Designing a minibinder against a MerR family transcriptional regulator

The target is a MerR family transcriptional regulator from Bacteroidota.

Target sequence: MSTTYIKITDFCGSHGIETTYVERLQDYGLISLHDREFIQHEELPRVEKIIRLNREMDINFEGIDVILNLLERIEKLDTDVQKLRNRLNLYE

Starting binder: MRPGETPREYHRRIARLIEHGSAEEIRRALGAPPPSDSPASRAARRAAMLRWAEEAARTLDEPD

A model of the two together, with the target as the first chain:
């Protein structure tokens, strides 16, 4: 089956969560939904990471927002360092 | 934090665990208590993660 979206009802059913939970994630600004009904396949790892942080680590949405922003900053730094190492390979 | 690991290497390792690891791996790396339903255990896990986030942000904002 070739699709770029998954219905939130199907996602929530497979994860044992309420659809209102996913809607609250969008309302907070943590995720993006298509027509409030669909999750893009590319977004699935982010949504699952949010659920892990919220449900398994007990981090509220505000803390998750901070953590996700921080992860993006660390990833950008990793990318920038790799670019610099490639240009300065004499020091590696 | 591992022997010989810089703060930036440590924060990067935790970030990779958050991206790809399990909650158990993250918890162990942070030194947080094992999962339980007690309010104290839940609060300690939350505090360990937020403490990491605070310190990581400080490290990224401060050139040293």
């Amino acid at each position: 089956m070739s699709t770029t979206y998954i219905k939130i009802t199907d996602f929530c059913g497979s994860h044992g969560i309420e659809t209102t939970y996913v809607e609250r994630l969008q309302d907070y600004g943590l995720i993006s939904l298509h027509d409030r009904e669909f999750i893009q396949h590319e977004e699935l790892p982010r949504v699952e990471k949010i659920i892990r942080l919220n449900r398994e680590m007990d981090i509220n949405f505000e803390g998750i927002d901070v953590i996700l922003n921080l992860l993006e900053r660390i990833e950008k730094l990793d990318t920038d360092v790799q670019k610099l190492r490639n240009r300065l390979n004499l020091y590696e | 934090m591992r022997p010989g690991e810089t703060p930036r290497e440590y924060h990067r390792r935790i970030a990779r665990l958050i991206e790809h690891g399990s909650a158990e791996e993250i918890r162990r790396a942070l030194g947080a208590p094992p999962p339980s339903d007690s309010p104290a255990s839940r609060a300690a896990r939350r505090a360990a993660m937020l403490r990491w986030a605070e310190e990581a942000a400080r490290t990224l904002d401060e050139p040293d």

No laboratory measurements stand behind these structures or binding outcomes; all are predictions.

Following the binder substitutions A23G/R27V, how does the design compare with the start? It is predicted to bind better and becomes the current lead. Gly23 trades alanine's contact with target Glu56 for a backbone hydrogen bond, and Val27 meets target Met57, where arginine had no steady partner. Binder Arg45 also gains a hydrogen bond to the target's Glu56 backbone. Either substitution could be responsible.

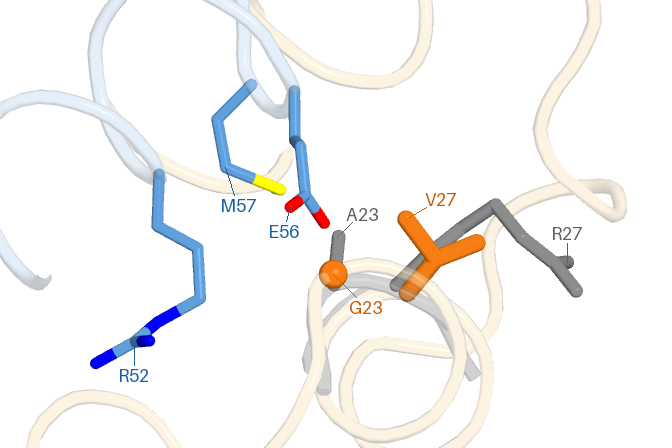
A23G/R27V beside target Arg52, Glu56 and Met57, with old side chains gray, new ones orange and target residues blue. These views use one predicted model apiece and draw its polar contacts as dashes; the discussion ignores those that don't recur across predictions.

Should we expect E19N/M49V/A57N to boost binding? Yes, a boost is predicted, and all three are kept. Asn19 replaces a salt bridge to target Lys49 with a hydrogen bond and removes a negative charge near target Glu75, perhaps easing repulsion. Val49 keeps target Met57 and Ile59 but loses Ile67, while Asn57 hydrogen-bonds to target Arg73.

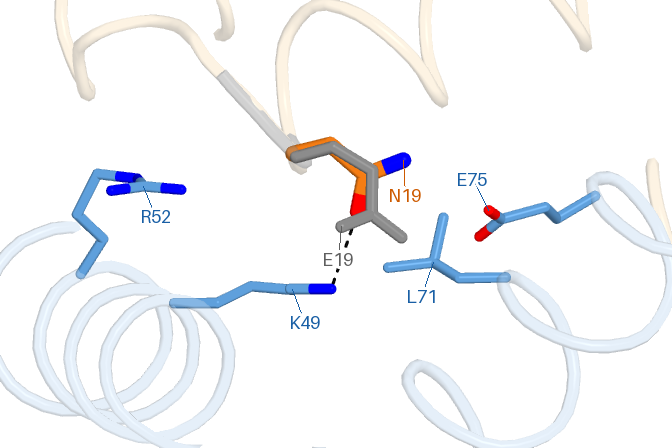
E19N beside target Lys49, Arg52, Leu71 and Glu75.

Does I18A raise binding? It doesn't; predicted binding falls sharply. Binder Ile18 rests against target Lys49, Leu53 and Leu71. The variant cannot be placed reliably, but alanine is probably too small to fill this largely nonpolar site.

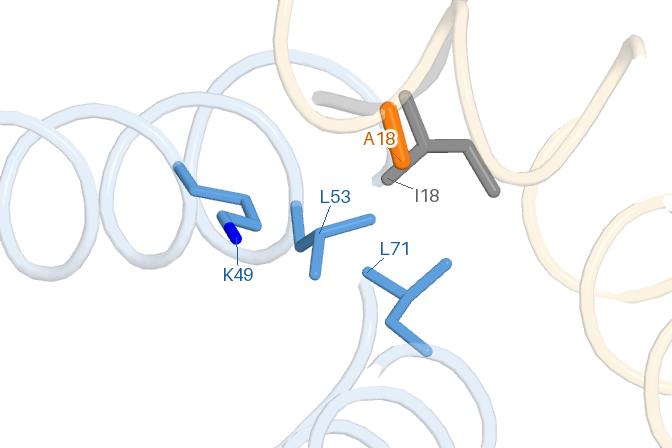
I18A laid onto the earlier pose, near target Lys49, Leu53 and Leu71.

How does the binder compare with the current lead after N19R/L60M/D61W? It is predicted to bind far worse. The substitutions replace Asn19, a partner of target Lys49, and two residues that engage target Arg73, one through a salt bridge. No dependable structure emerges, so the cause stays open.

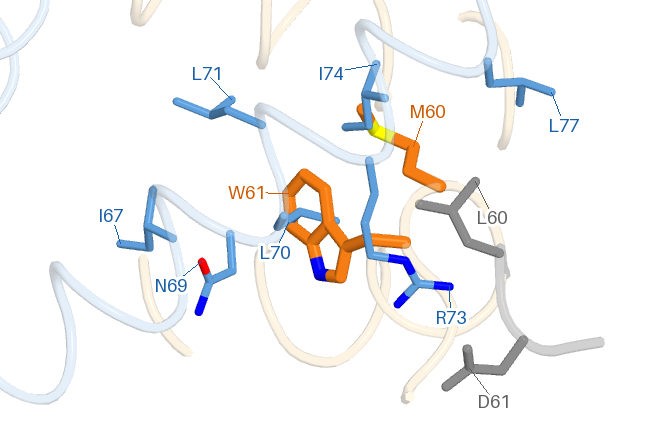
L60M/D61W laid onto the earlier pose, near target Leu70, Arg73 and Ile74.

Should we expect a boost from A53F? No, expect a decline. Binder Ala53 only grazes target Ile67 and Leu70, whereas phenylalanine presses against both and Val66. Meanwhile binder Arg46 loses its salt bridge to target Asp58, suggesting that the ring disturbs the fit elsewhere.

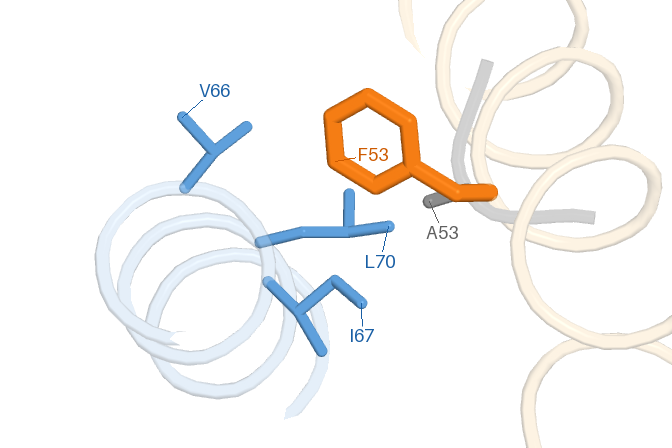
A53F beside target Val66, Ile67 and Leu70.

Does P35L raise binding? In the prediction it does, and it is carried forward. The binder's loop proline has no lasting target contact, but leucine reaches target Glu56. Binder Ile26 also regains contact with target Met57, although Gly23 loses its hydrogen bond. Better coverage of this patch may explain the gain.

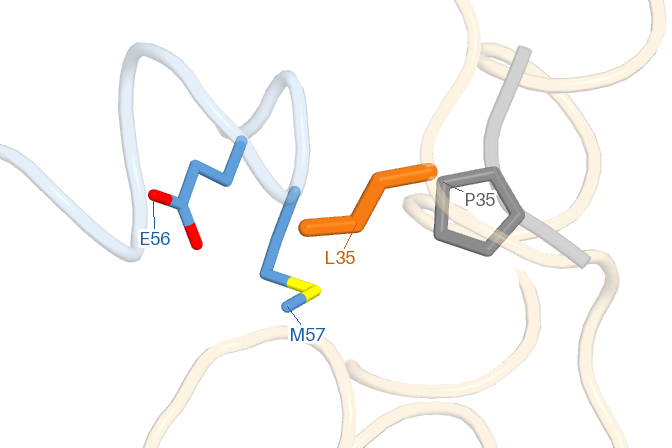
P35L beside target Glu56 and Met57.

Following D61L, how does the binder compare? It is predicted to bind comparably, so the current lead stays. Leucine exchanges a salt bridge to target Arg73 for contacts with target Leu70, Arg73 and Ile74. Elsewhere, binder Asn19 and Leu60 gain contacts while Ile18 and Ala56 lose some, so the changes may cancel.

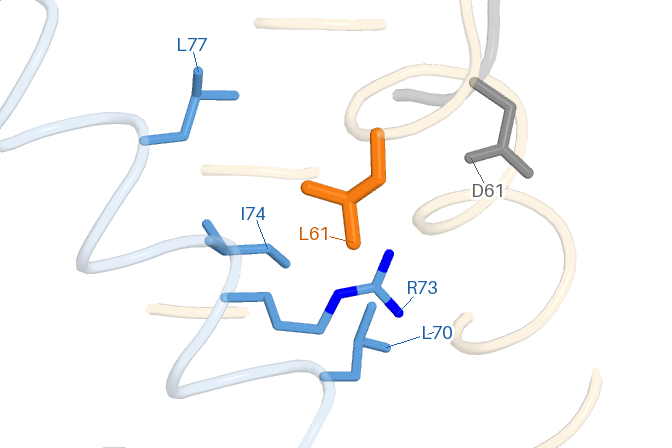
D61L near target Leu70, Arg73 and Ile74, with the old binder laid onto the new pose.

Is I18V/L35P likely to boost binding? No, a decline is predicted. The shorter Val18 keeps target Leu71 but no longer reaches Lys49 or Leu53, and Pro35 gives up target Glu56. Binder Arg45 and Arg46 also lose hydrogen bonds to the target backbone. This round cannot separate the two substitutions.

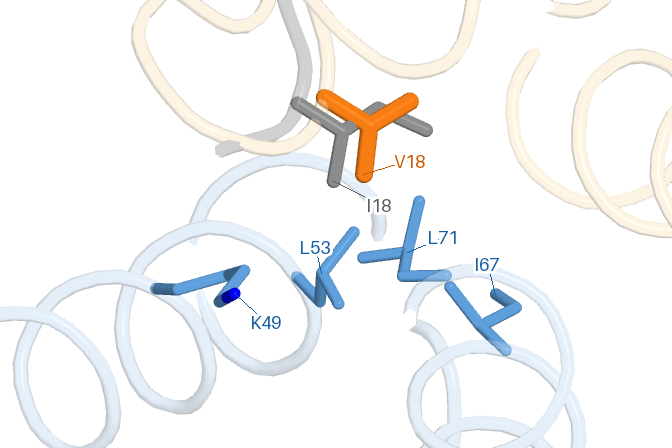
I18V beside target Lys49, Leu53, Ile67 and Leu71.

Does A40E/D61L raise binding? It does in the model, and both join the current lead. Leu61 again trades the salt bridge for contacts with target Leu70, Arg73 and Ile74. Since D61L alone was neutral, A40E appears to make the difference, at least alongside it. The contacts do not explain why: neither alanine nor glutamate at binder position 40 steadily touches the target.

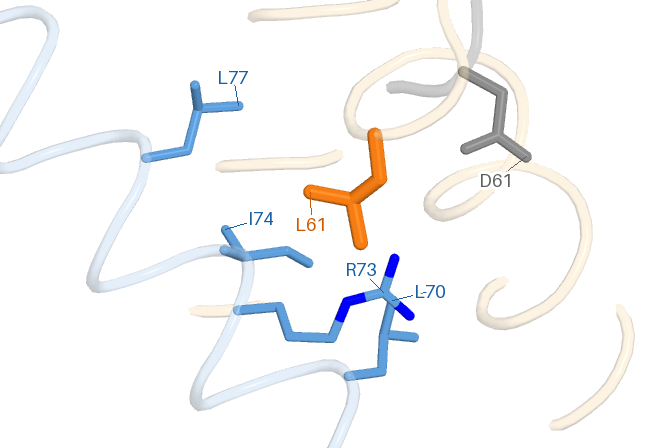
D61L near target Leu70, Arg73 and Ile74, with the old binder superimposed on the new pose.

After L35M/W52Y/A53R, how does the binder compare with the current lead? Predicted binding is far worse, and the bound arrangement is uncertain. Binder Trp52 had covered target Leu70 and Ile74, and Leu35 had met target Glu56. Arg53 would bring bulk and charge next to target Ile67 and Leu70, a plausible mismatch, though any of the three may contribute.

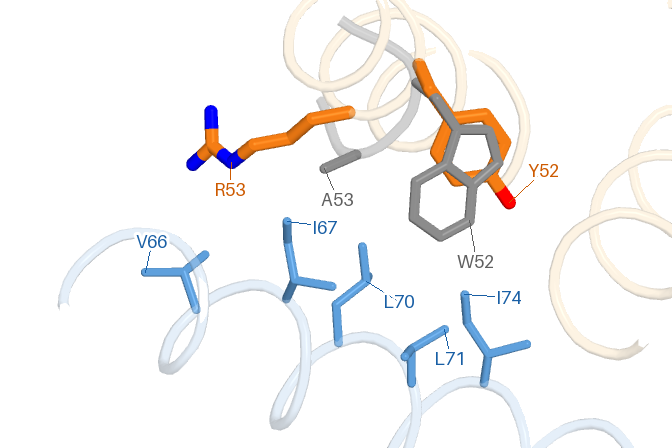
W52Y/A53R laid onto the earlier pose, near target Ile67, Leu70 and Ile74.

Should we expect R12N/R46A to boost binding? No, expect a steep decline. Binder Arg12 formed a salt bridge with target Asp78, and Arg46 with target Asp58. Both bridges disappear, although Ala46 retains the backbone hydrogen bond to target Met57. Short, neutral side chains seem poor replacements at one or both sites.

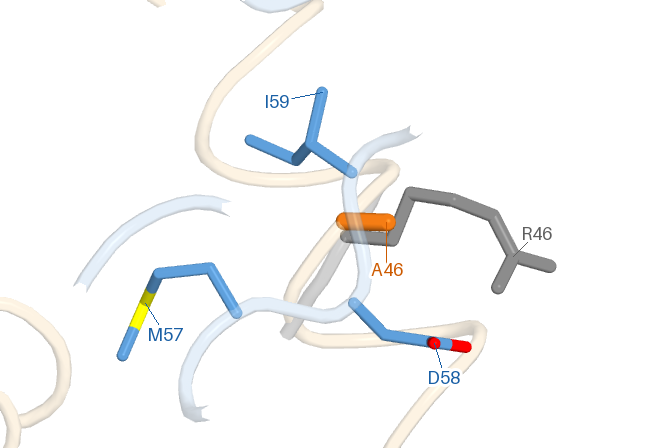
R46A beside target Met57, Asp58 and Ile59.

Does N19E/V49L/W52F raise binding? It doesn't; it greatly lowers predicted binding. Glu19 restores the salt bridge to target Lys49 and Leu49 adds target Ile67, but Phe52 loses the tryptophan's contact with target Ile74. The smaller ring or the returning negative charge may outweigh those gains.

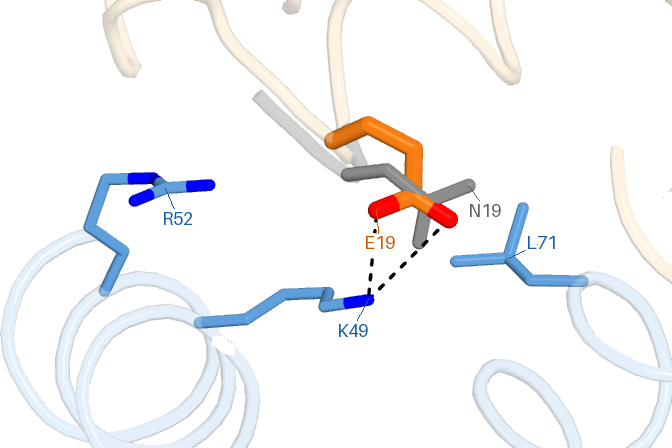
N19E beside target Lys49, Arg52 and Leu71.

Following A15G/R42Y, how does the binder fare against the current lead? It is predicted to bind far worse. Gly15 lacks the methyl group that touched target Ile74 and may loosen its helix. Tyr42 still lies against target Asp58 but cannot form arginine's salt bridge. Either loss could matter.

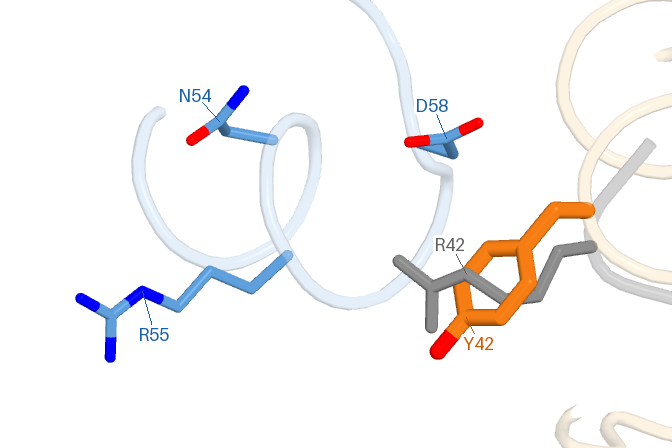
R42Y beside target Asn54, Arg55 and Asp58.

Should A29E/L35P boost binding? No, a large decline is predicted. Pro35 again forfeits leucine's contact with target Glu56, while binder position 29 has no steady target partner before or after. These contacts alone hardly explain the size of the drop.

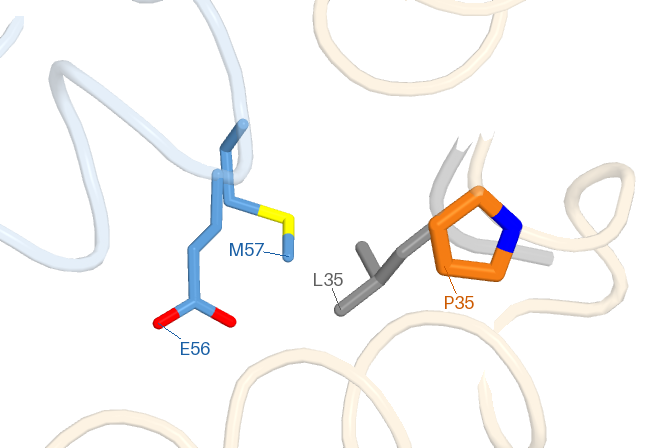
L35P beside target Glu56 and Met57.

Does R42H/L61F raise binding? It doesn't; computed binding is lower. Phe61 keeps leucine's contacts and adds target Leu77, but His42 loses the salt bridge to target Asp58. Binder Arg46 and Val49 also lose their hold on target Met57. The ring's extra reach apparently does not compensate.

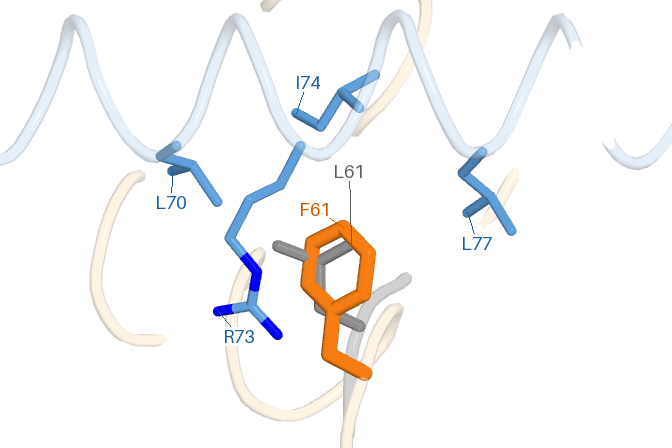
L61F beside target Leu70, Arg73, Ile74 and Leu77.

With R42Y/R45Q/A53N, how does the binder compare? It is predicted to bind far worse and cannot be positioned with confidence. The round removes arginines that held target Asp58 and the target's Glu56 backbone, and would put polar Asn53 beside target Ile67 and Leu70. Each is a possible cause.

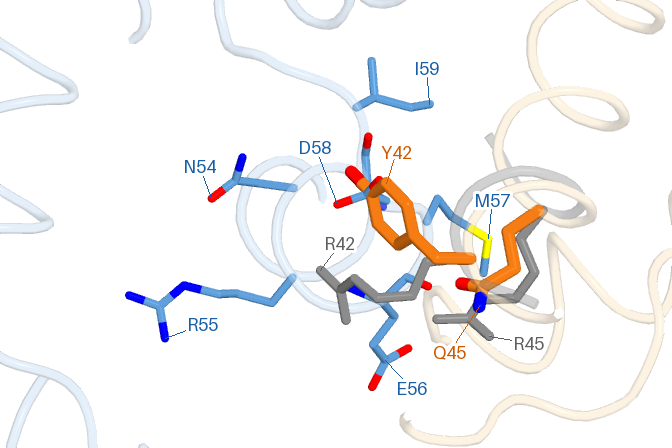
R42Y/R45Q laid onto the earlier pose, near target Glu56, Met57 and Asp58.

The best design overall carries E19N/A23G/R27V/P35L/A40E/M49V/A57N/D61L and is predicted to bind far better than the start, with a confidently modelled interface.

Final binder: MRPGETPREYHRRIARLINHGSGEEIVRALGAPPLSDSPESRAARRAAVLRWAEEANRTLLEPD

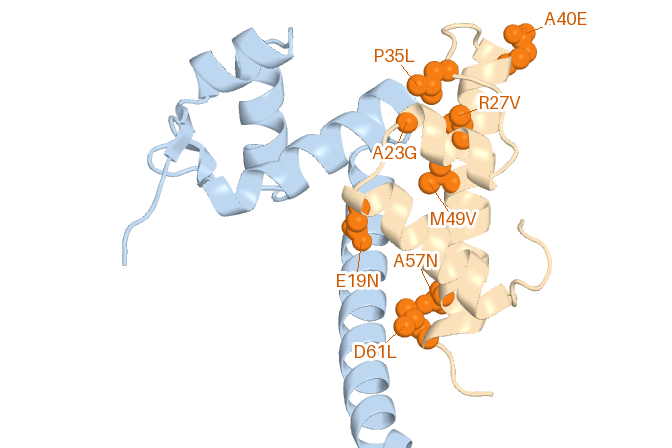
The final complex, with the target pale blue, the binder pale orange and side chains that differ from the start as orange spheres.

The predictions favor a binder that covers the target's nonpolar surface with well-sized side chains: Ile18 on target Leu53; Ile26, Val27 and Val49 around target Met57; and Ala15, Trp52, Leu60 and Leu61 along the target's Leu70 and Ile74 patch. They also prefer leucine to proline at binder position 35, beside target Glu56.

Around that core, they favor binder Arg12 opposite target Asp78, Arg42 and Arg46 at target Asp58, Arg45 at the target's Glu56 backbone, and neutral Asn19 by target Lys49, although this evidence comes from combined substitutions. They argue against removing those arginines, shrinking binder Ile18 or enlarging binder Ala53, and, less directly, against replacing binder Trp52 with a smaller ring.